How does a binder cover a site where oily side chains lie beside charged ones? On this phage repressor protein, helices present a largely hydrophobic surface with a histidine and a lysine, while a loop carries acidic residues. A binder has to bury the nonpolar surface without stranding polar groups away from water or a partner.

The target sequence is: MVVNTQKLKGKIVEKNTTQENVAKLCGMDRTTFYRKMKKGGDDFTIGEIHSMVSGIPLTKDEAMEIFF

The starting binder, a nanobody (VHH), is: EVQLVESGGGLVQAGDSLRLSCTASGRTDFPGVVAWFRQAPGKEREFVSVIILFVDLTDYADSVRGRFSISADSAKNTVYLQMNSLKPEDTAVYYCAVPTKGRLRNLRIPEKYDHWGQGTQVTVSS

Backbone model:
């Protein structure tokens, strides 16, 4: 699986939020979110990705580009 | 905890259509990914189709592409499998499944799915 973590980071900034706030959306602390990002995003669960798509939010096309 | 109930199976003739339903109940959380698998007697479970609801993405096994269509009605917490041009080879127990803790990789593999329905029998006579 190839998660485009650079594009995800770009969207977080674009939507005027932070990785800490996104971690809260996913039900995790910021250290855990940072670790998953550093590992290339392979460890994100389907539930966590769903929370990011709905809560940041991401469009369908953005979610496709980042996670698929 | 999600509970899945399949319905809509039955006995039909080759060329007929059936629509299967998979309803999520027991929780208000709607699954983000729902797949259909099938298992004929003496065979392993076989991937049929998957829908990824939050990106509106679908995928199909080659054996059913163009004949089967997966869709969802989120107001009813229900995913459908429309099966057209049925063949005797489609005879199987059909299961829906969700990978609540899984990752997006390899969604065609039954081992990625941690919740399964009880199955509904589809029998296609020639």
């Amino acid at each position: 699986m190839v998660v485009n973590t650079q594009k995800l980071k770009g969207k977080i900034v674009e939507k005027n939020t932070t990785q800490e706030n996104v971690a809260k959306l996913c039900g995790m602390d910021r250290t855990t979110f940072y670790r998953k990002m550093k590992k290339g995003g392979d460890d994100f669960t389907i539930g966590e990705i769903h929370s990011m798509v709905s809560g940041i939010p991401l469009t369908k096309d953005e979610a496709m580009e980042i996670f698929f | 905890e999600v509970q899945l109930v399949e319905s809509g199976g039955g006995l039909v003739q080759a060329g007929d259509s059936l629509r299967l339903s998979c309803t999520a109940s027991g929780r208000t959380d709607f699954p983000g990914v729902v797949a259909w698998f099938r298992q004929a007697p003496g065979k392993e479970r076989e991937f049929v189709s998957v829908i990824i609801l939050f990106v509106d993405l679908t995928d199909y096994a080659d054996s059913v592409r163009g004949r089967f269509s997966i869709s969802a009605d989120s107001a009813k917490n229900t995913v459908y499998l429309q099966m057209n041009s049925l063949k005797p080879e489609d005879t199987a127990v059909y299961y829906c499944a969700v990978p609540t803790k899984g990752r997006l990789r390899n969604l065609r593999i039954p081992e990625k799915y941690d919740h399964w329905g009880q199955g509904t029998q589809v029998t296609v006579s020639s």

All structures and effects on binding here are computed rather than measured, and may be mistaken. Numbering runs sequentially along each chain, not by an antibody scheme, and CDR1 to CDR3 are the nanobody's binding loops. Each mutation is made in the binder and judged against the baseline, the best design so far.

## F54->Y

What does F54->Y do to a CDR2 ring that rests against target I49, H50, V53 and F68? It is predicted to be deleterious and is dropped. The model cannot place the variant reliably, perhaps because the added hydroxyl is costly to bury among mostly nonpolar neighbours.

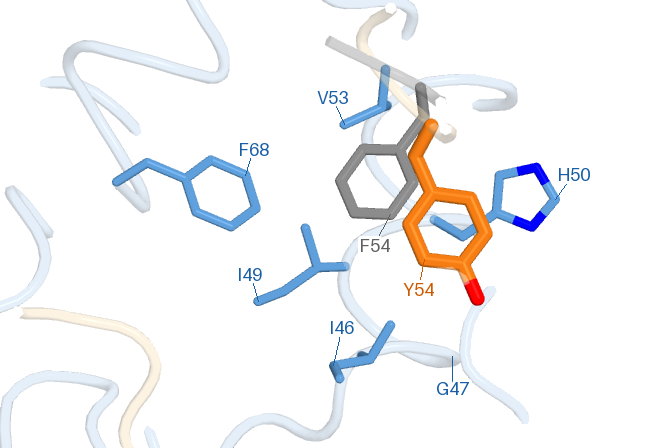
F54->Y is shown with the old side chain gray, the new one orange, and target residues including I49, H50, V53 and F68 blue. In every panel, a dashed line is a polar contact in that particular model; the text counts only contacts that most of the models share.

## I52->F

How does I52->F fare, given that this CDR2 isoleucine touches target F68? The variant is less likely to bind, by the model, so isoleucine stays. No dependable pose emerges, and the rigid ring may be too bulky for the space.

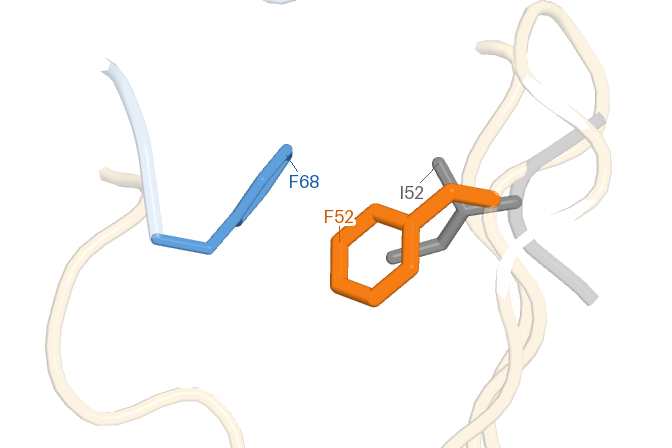
I52->F is shown beside target F68.

## R103->E

In CDR3, R103 lies against target D43, forms a salt bridge with it and hydrogen-bonds to the backbone of target D42. What follows from R103->E? Binding is predicted to be worse, and the baseline stands. The variant's placement is uncertain, but glutamate probably meets repulsion from the acidic loop that arginine complements.

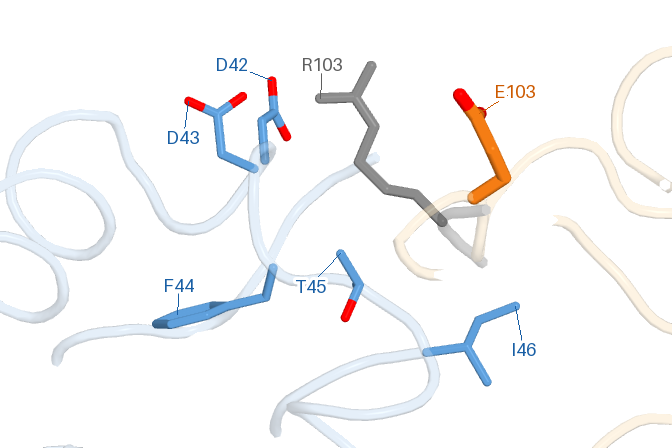
R103->E is laid onto the baseline pose, near target D42 and D43.

## V55->A

What if V55->A shortens the CDR2 side chain that contacts target A63, M64 and F68? The variant is predicted to bind worse and is set aside. It has no clear binding geometry. Alanine plausibly gives up nonpolar contact while offering nothing in exchange.

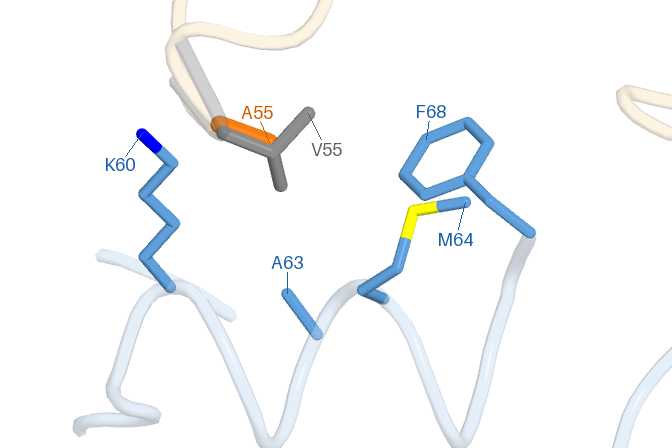
V55->A appears with target K60, A63, M64 and F68.

## G32->S

Does G32->S matter, where the CDR1 glycine only grazes target H50? The mutation is predicted to be neutral and is not kept. Serine gains a hydrogen bond to H50, but binder F54, V55 and R103 lose close contact with target F68, A63 and D43, respectively. The gain and losses may cancel.

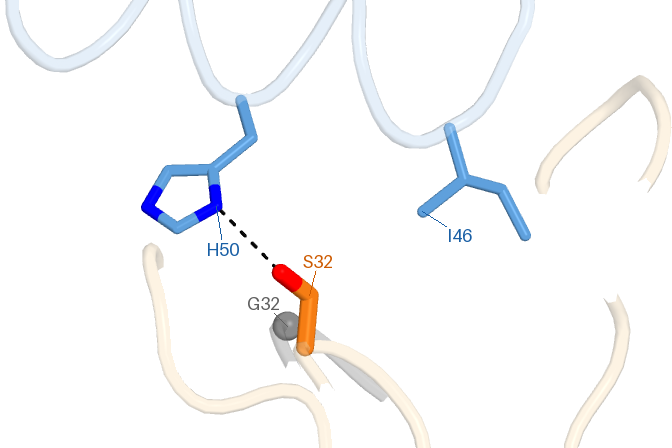
G32->S is drawn with target I46 and H50.

## V55->D

What happens when V55->D puts a charge in place of the valine lying against target A63, M64 and F68? This is predicted to be beneficial, and the variant becomes the baseline. The pose shifts, with D55 hydrogen-bonding to target H50 and touching both it and V53.

Binder I52 now reaches target I46, binder L57 reaches A63 and binder D59 reaches F68, while binder F54 leaves target I49, V53 and F68. Unlike alanine, aspartate offers the histidine a polar partner, which may favor this new arrangement.

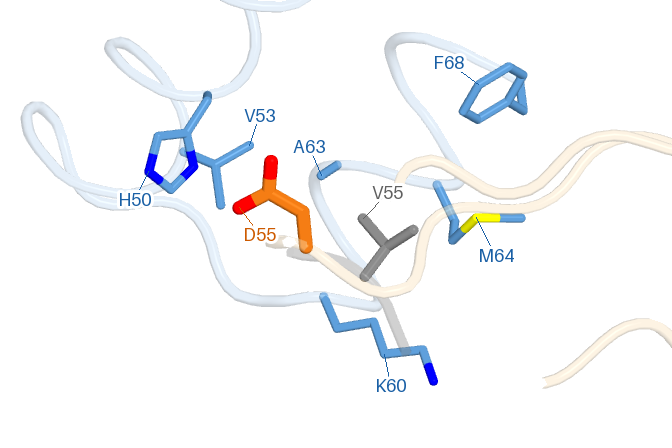
V55->D is shown among target H50, V53, A63, M64 and F68.

## R105->Y

In the new baseline, R105 of CDR3 sits against target D42, shares a backbone hydrogen bond with it and forms a salt bridge with target D43. How does R105->Y compare? It is predicted to bind far worse, so arginine remains. The model settles on no reliable complex, plausibly because tyrosine cannot supply the positive charge that suits this loop.

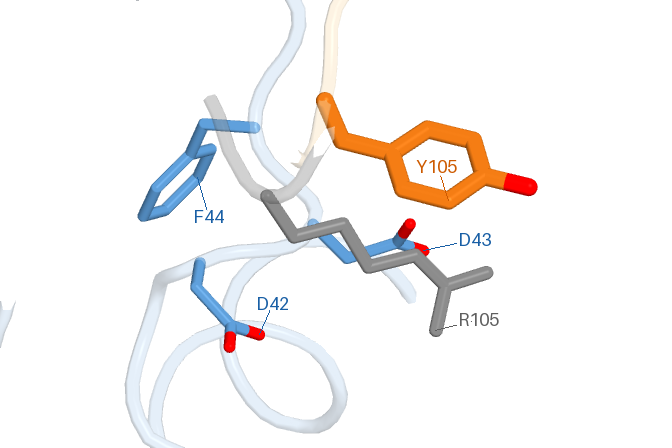
R105->Y is overlaid on the baseline pose beside target D42, D43 and F44.

## L57->S

What comes of L57->S, at a CDR2 leucine touching target A63, M64 and F68? The mutation is predicted to be strongly deleterious and is discarded. The pose is unresolved, but a small polar serine would probably leave this hydrophobic patch poorly covered.

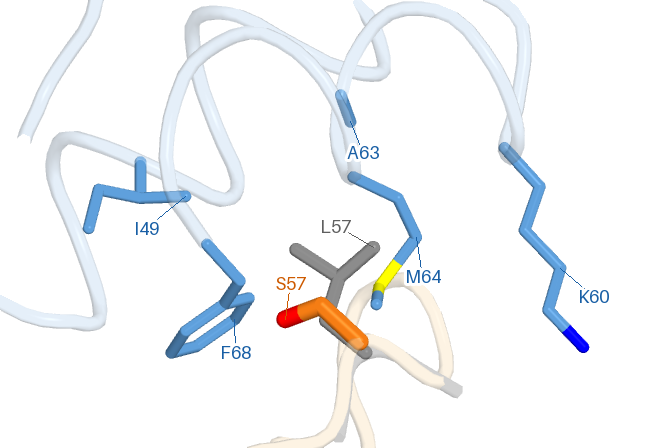
L57->S is placed on the baseline pose with target A63, M64 and F68.

## L107->E

L107 in CDR3 leans on target I46, so what does L107->E do? By the model, the variant is much less likely to bind, and leucine is retained. There is no trustworthy structure to inspect, though pressing a carboxylate against isoleucine is likely to be costly.

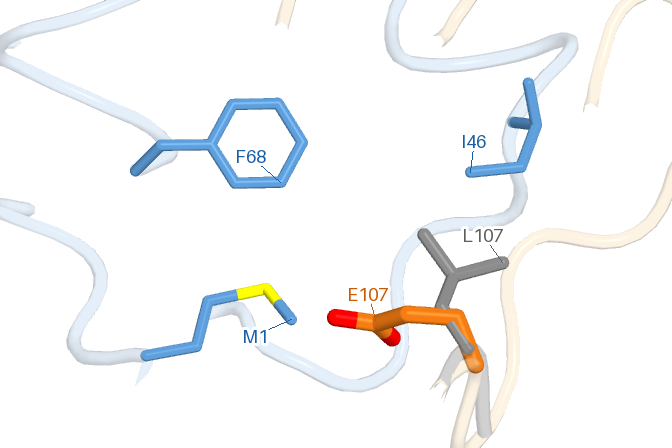
L107->E is superimposed on the baseline pose near target M1, I46 and F68.

## L104->N

L104 in CDR3 nestles among target M1, D42, I49, F67 and F68, with a backbone hydrogen bond to target F44. What is the effect of L104->N? Predicted binding is far worse, leaving the baseline unchanged. No convincing pose is found. Asparagine is close to leucine in size, which points to its polarity as the likely problem.

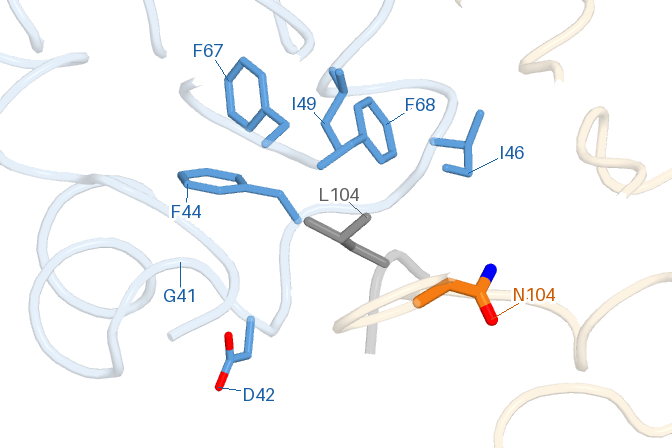
L104->N is shown with target residues including F44, I49, F67 and F68.

## R108->Y

How about R108->Y, at a CDR3 arginine that just brushes target M1? The variant is predicted to bind better and takes over as the baseline. Tyrosine makes fuller contact with M1, probably because a flat aromatic face suits methionine's flexible, sulfur-containing side chain.

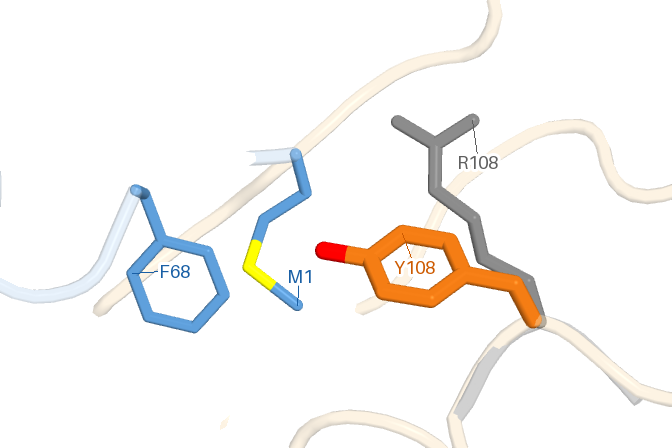
R108->Y appears beside target M1 and F68.

## D56->G

D56 in CDR2 lies alongside target K60 and forms a salt bridge with it. Where does D56->G lead? It is predicted to be highly deleterious, and aspartate stays. The binder cannot be positioned with confidence. Losing the charge pair is a likely cause, and glycine may also loosen the loop.

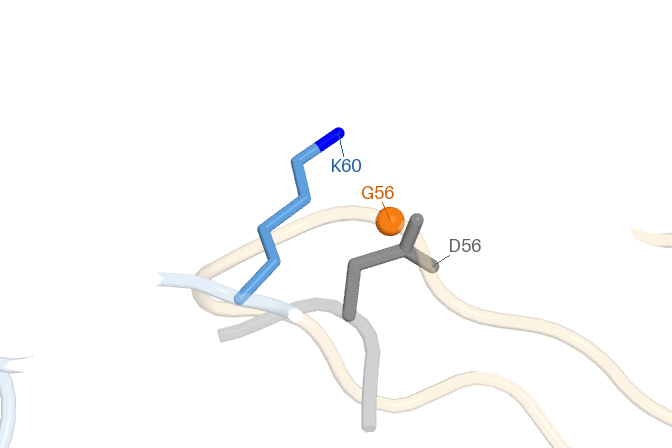
D56->G is drawn next to target K60.

## G102->L

What does G102->L change, where the CDR3 glycine shares a backbone hydrogen bond with target I46? The model makes this variant much more likely to bind, and it is carried forward as the baseline. The hydrogen bond persists, no new contact appears, and binder R103 loses contact with target T45, so the contacts do not explain the gain. One possibility is that leucine restricts the loop to a shape suited to binding.

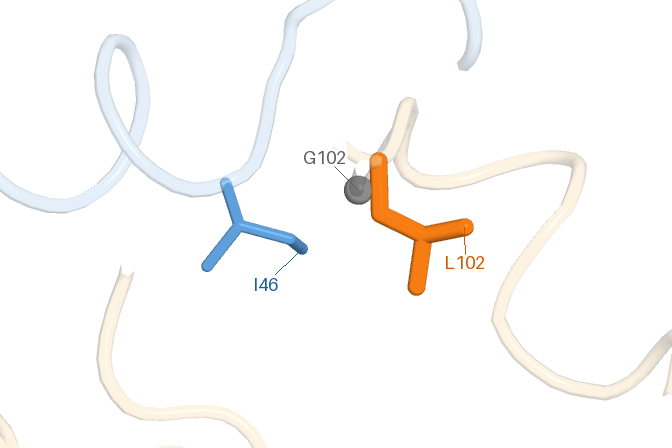
G102->L is shown with target I46.

## R105->G

Binder R105 now touches and forms salt bridges with both target D42 and D43, besides its backbone hydrogen bond to D42. What if R105->G removes the side chain? The variant is predicted to bind far worse and is not adopted. The backbone bond survives, but the salt bridges vanish and binder L104 loses contact with D42. Together with the tyrosine result, this suggests that the positive side chain matters.

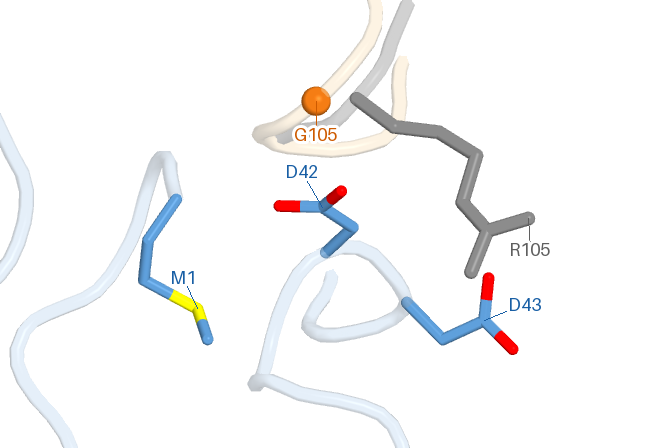
R105->G appears with target M1, D42 and D43.

## K101->Y

How does K101->Y turn out, at a CDR3 lysine that scarcely reaches target T45? It is predicted to be deleterious, so lysine is kept. Tyrosine does settle against T45, leaving the result unexplained by contacts. Removing a positive charge near the acidic loop might outweigh the added packing.

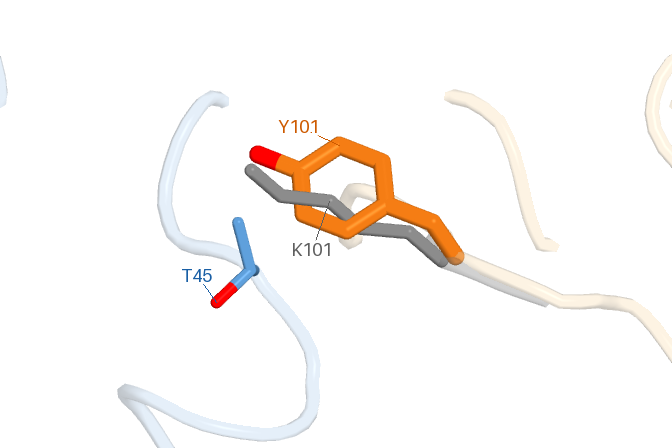
K101->Y is drawn beside target T45.

## D59->F

What does D59->F bring to a CDR2 position that contacts target F68? The variant is less likely to bind, by the model, and the baseline holds. Phenylalanine touches target M1 as well as F68, while target I46 gains contact with binder L102 and loses it with binder L107. The larger ring may disturb how CDR3 sits.

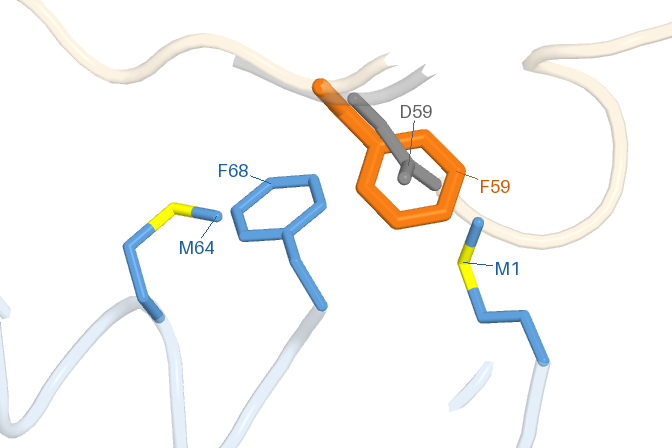
D59->F is shown with target M1, M64 and F68.

## The resulting design

Which design comes out best? It carries V55->D, G102->L and R108->Y, has a confidently modelled interface, and is predicted to bind far better than the start.

Its sequence is: EVQLVESGGGLVQAGDSLRLSCTASGRTDFPGVVAWFRQAPGKEREFVSVIILFDDLTDYADSVRGRFSISADSAKNTVYLQMNSLKPEDTAVYYCAVPTKLRLRNLYIPEKYDHWGQGTQVTVSS

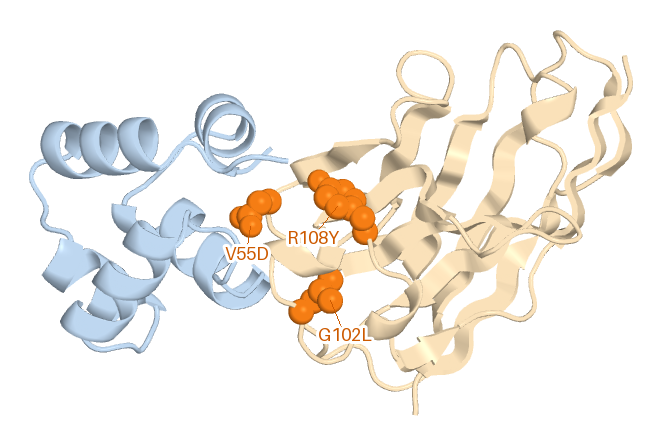
The whole complex has the target in pale blue and the binder in pale orange, with binder D55, L102 and Y108 as orange spheres.

What does this target want from a binder? The predictions favor hydrophobic cover for its nonpolar surface: binder L104 against target I49, F67 and F68, binder L57 against A63, M64 and F68, and binder I52 and L107 against I46 and F68. Aromatic rings suit binder positions 54 and 108, meeting target H50 and M1, respectively.

They also favor matched polar partners: binder D55 for target H50, binder D56 for target K60, and binder R103 and R105 for the acidic loop. CDR3 forms backbone hydrogen bonds with target D42, F44 and I46, and leucine is preferred to glycine at binder position 102.

In the binder, the predictions argue against polar replacements for the leucines at 57, 104 and 107, against removing or reversing the paired charges, and against adding a hydroxyl at 54. New rings at 52, 59 and 101 are also disfavored, even where they add a contact.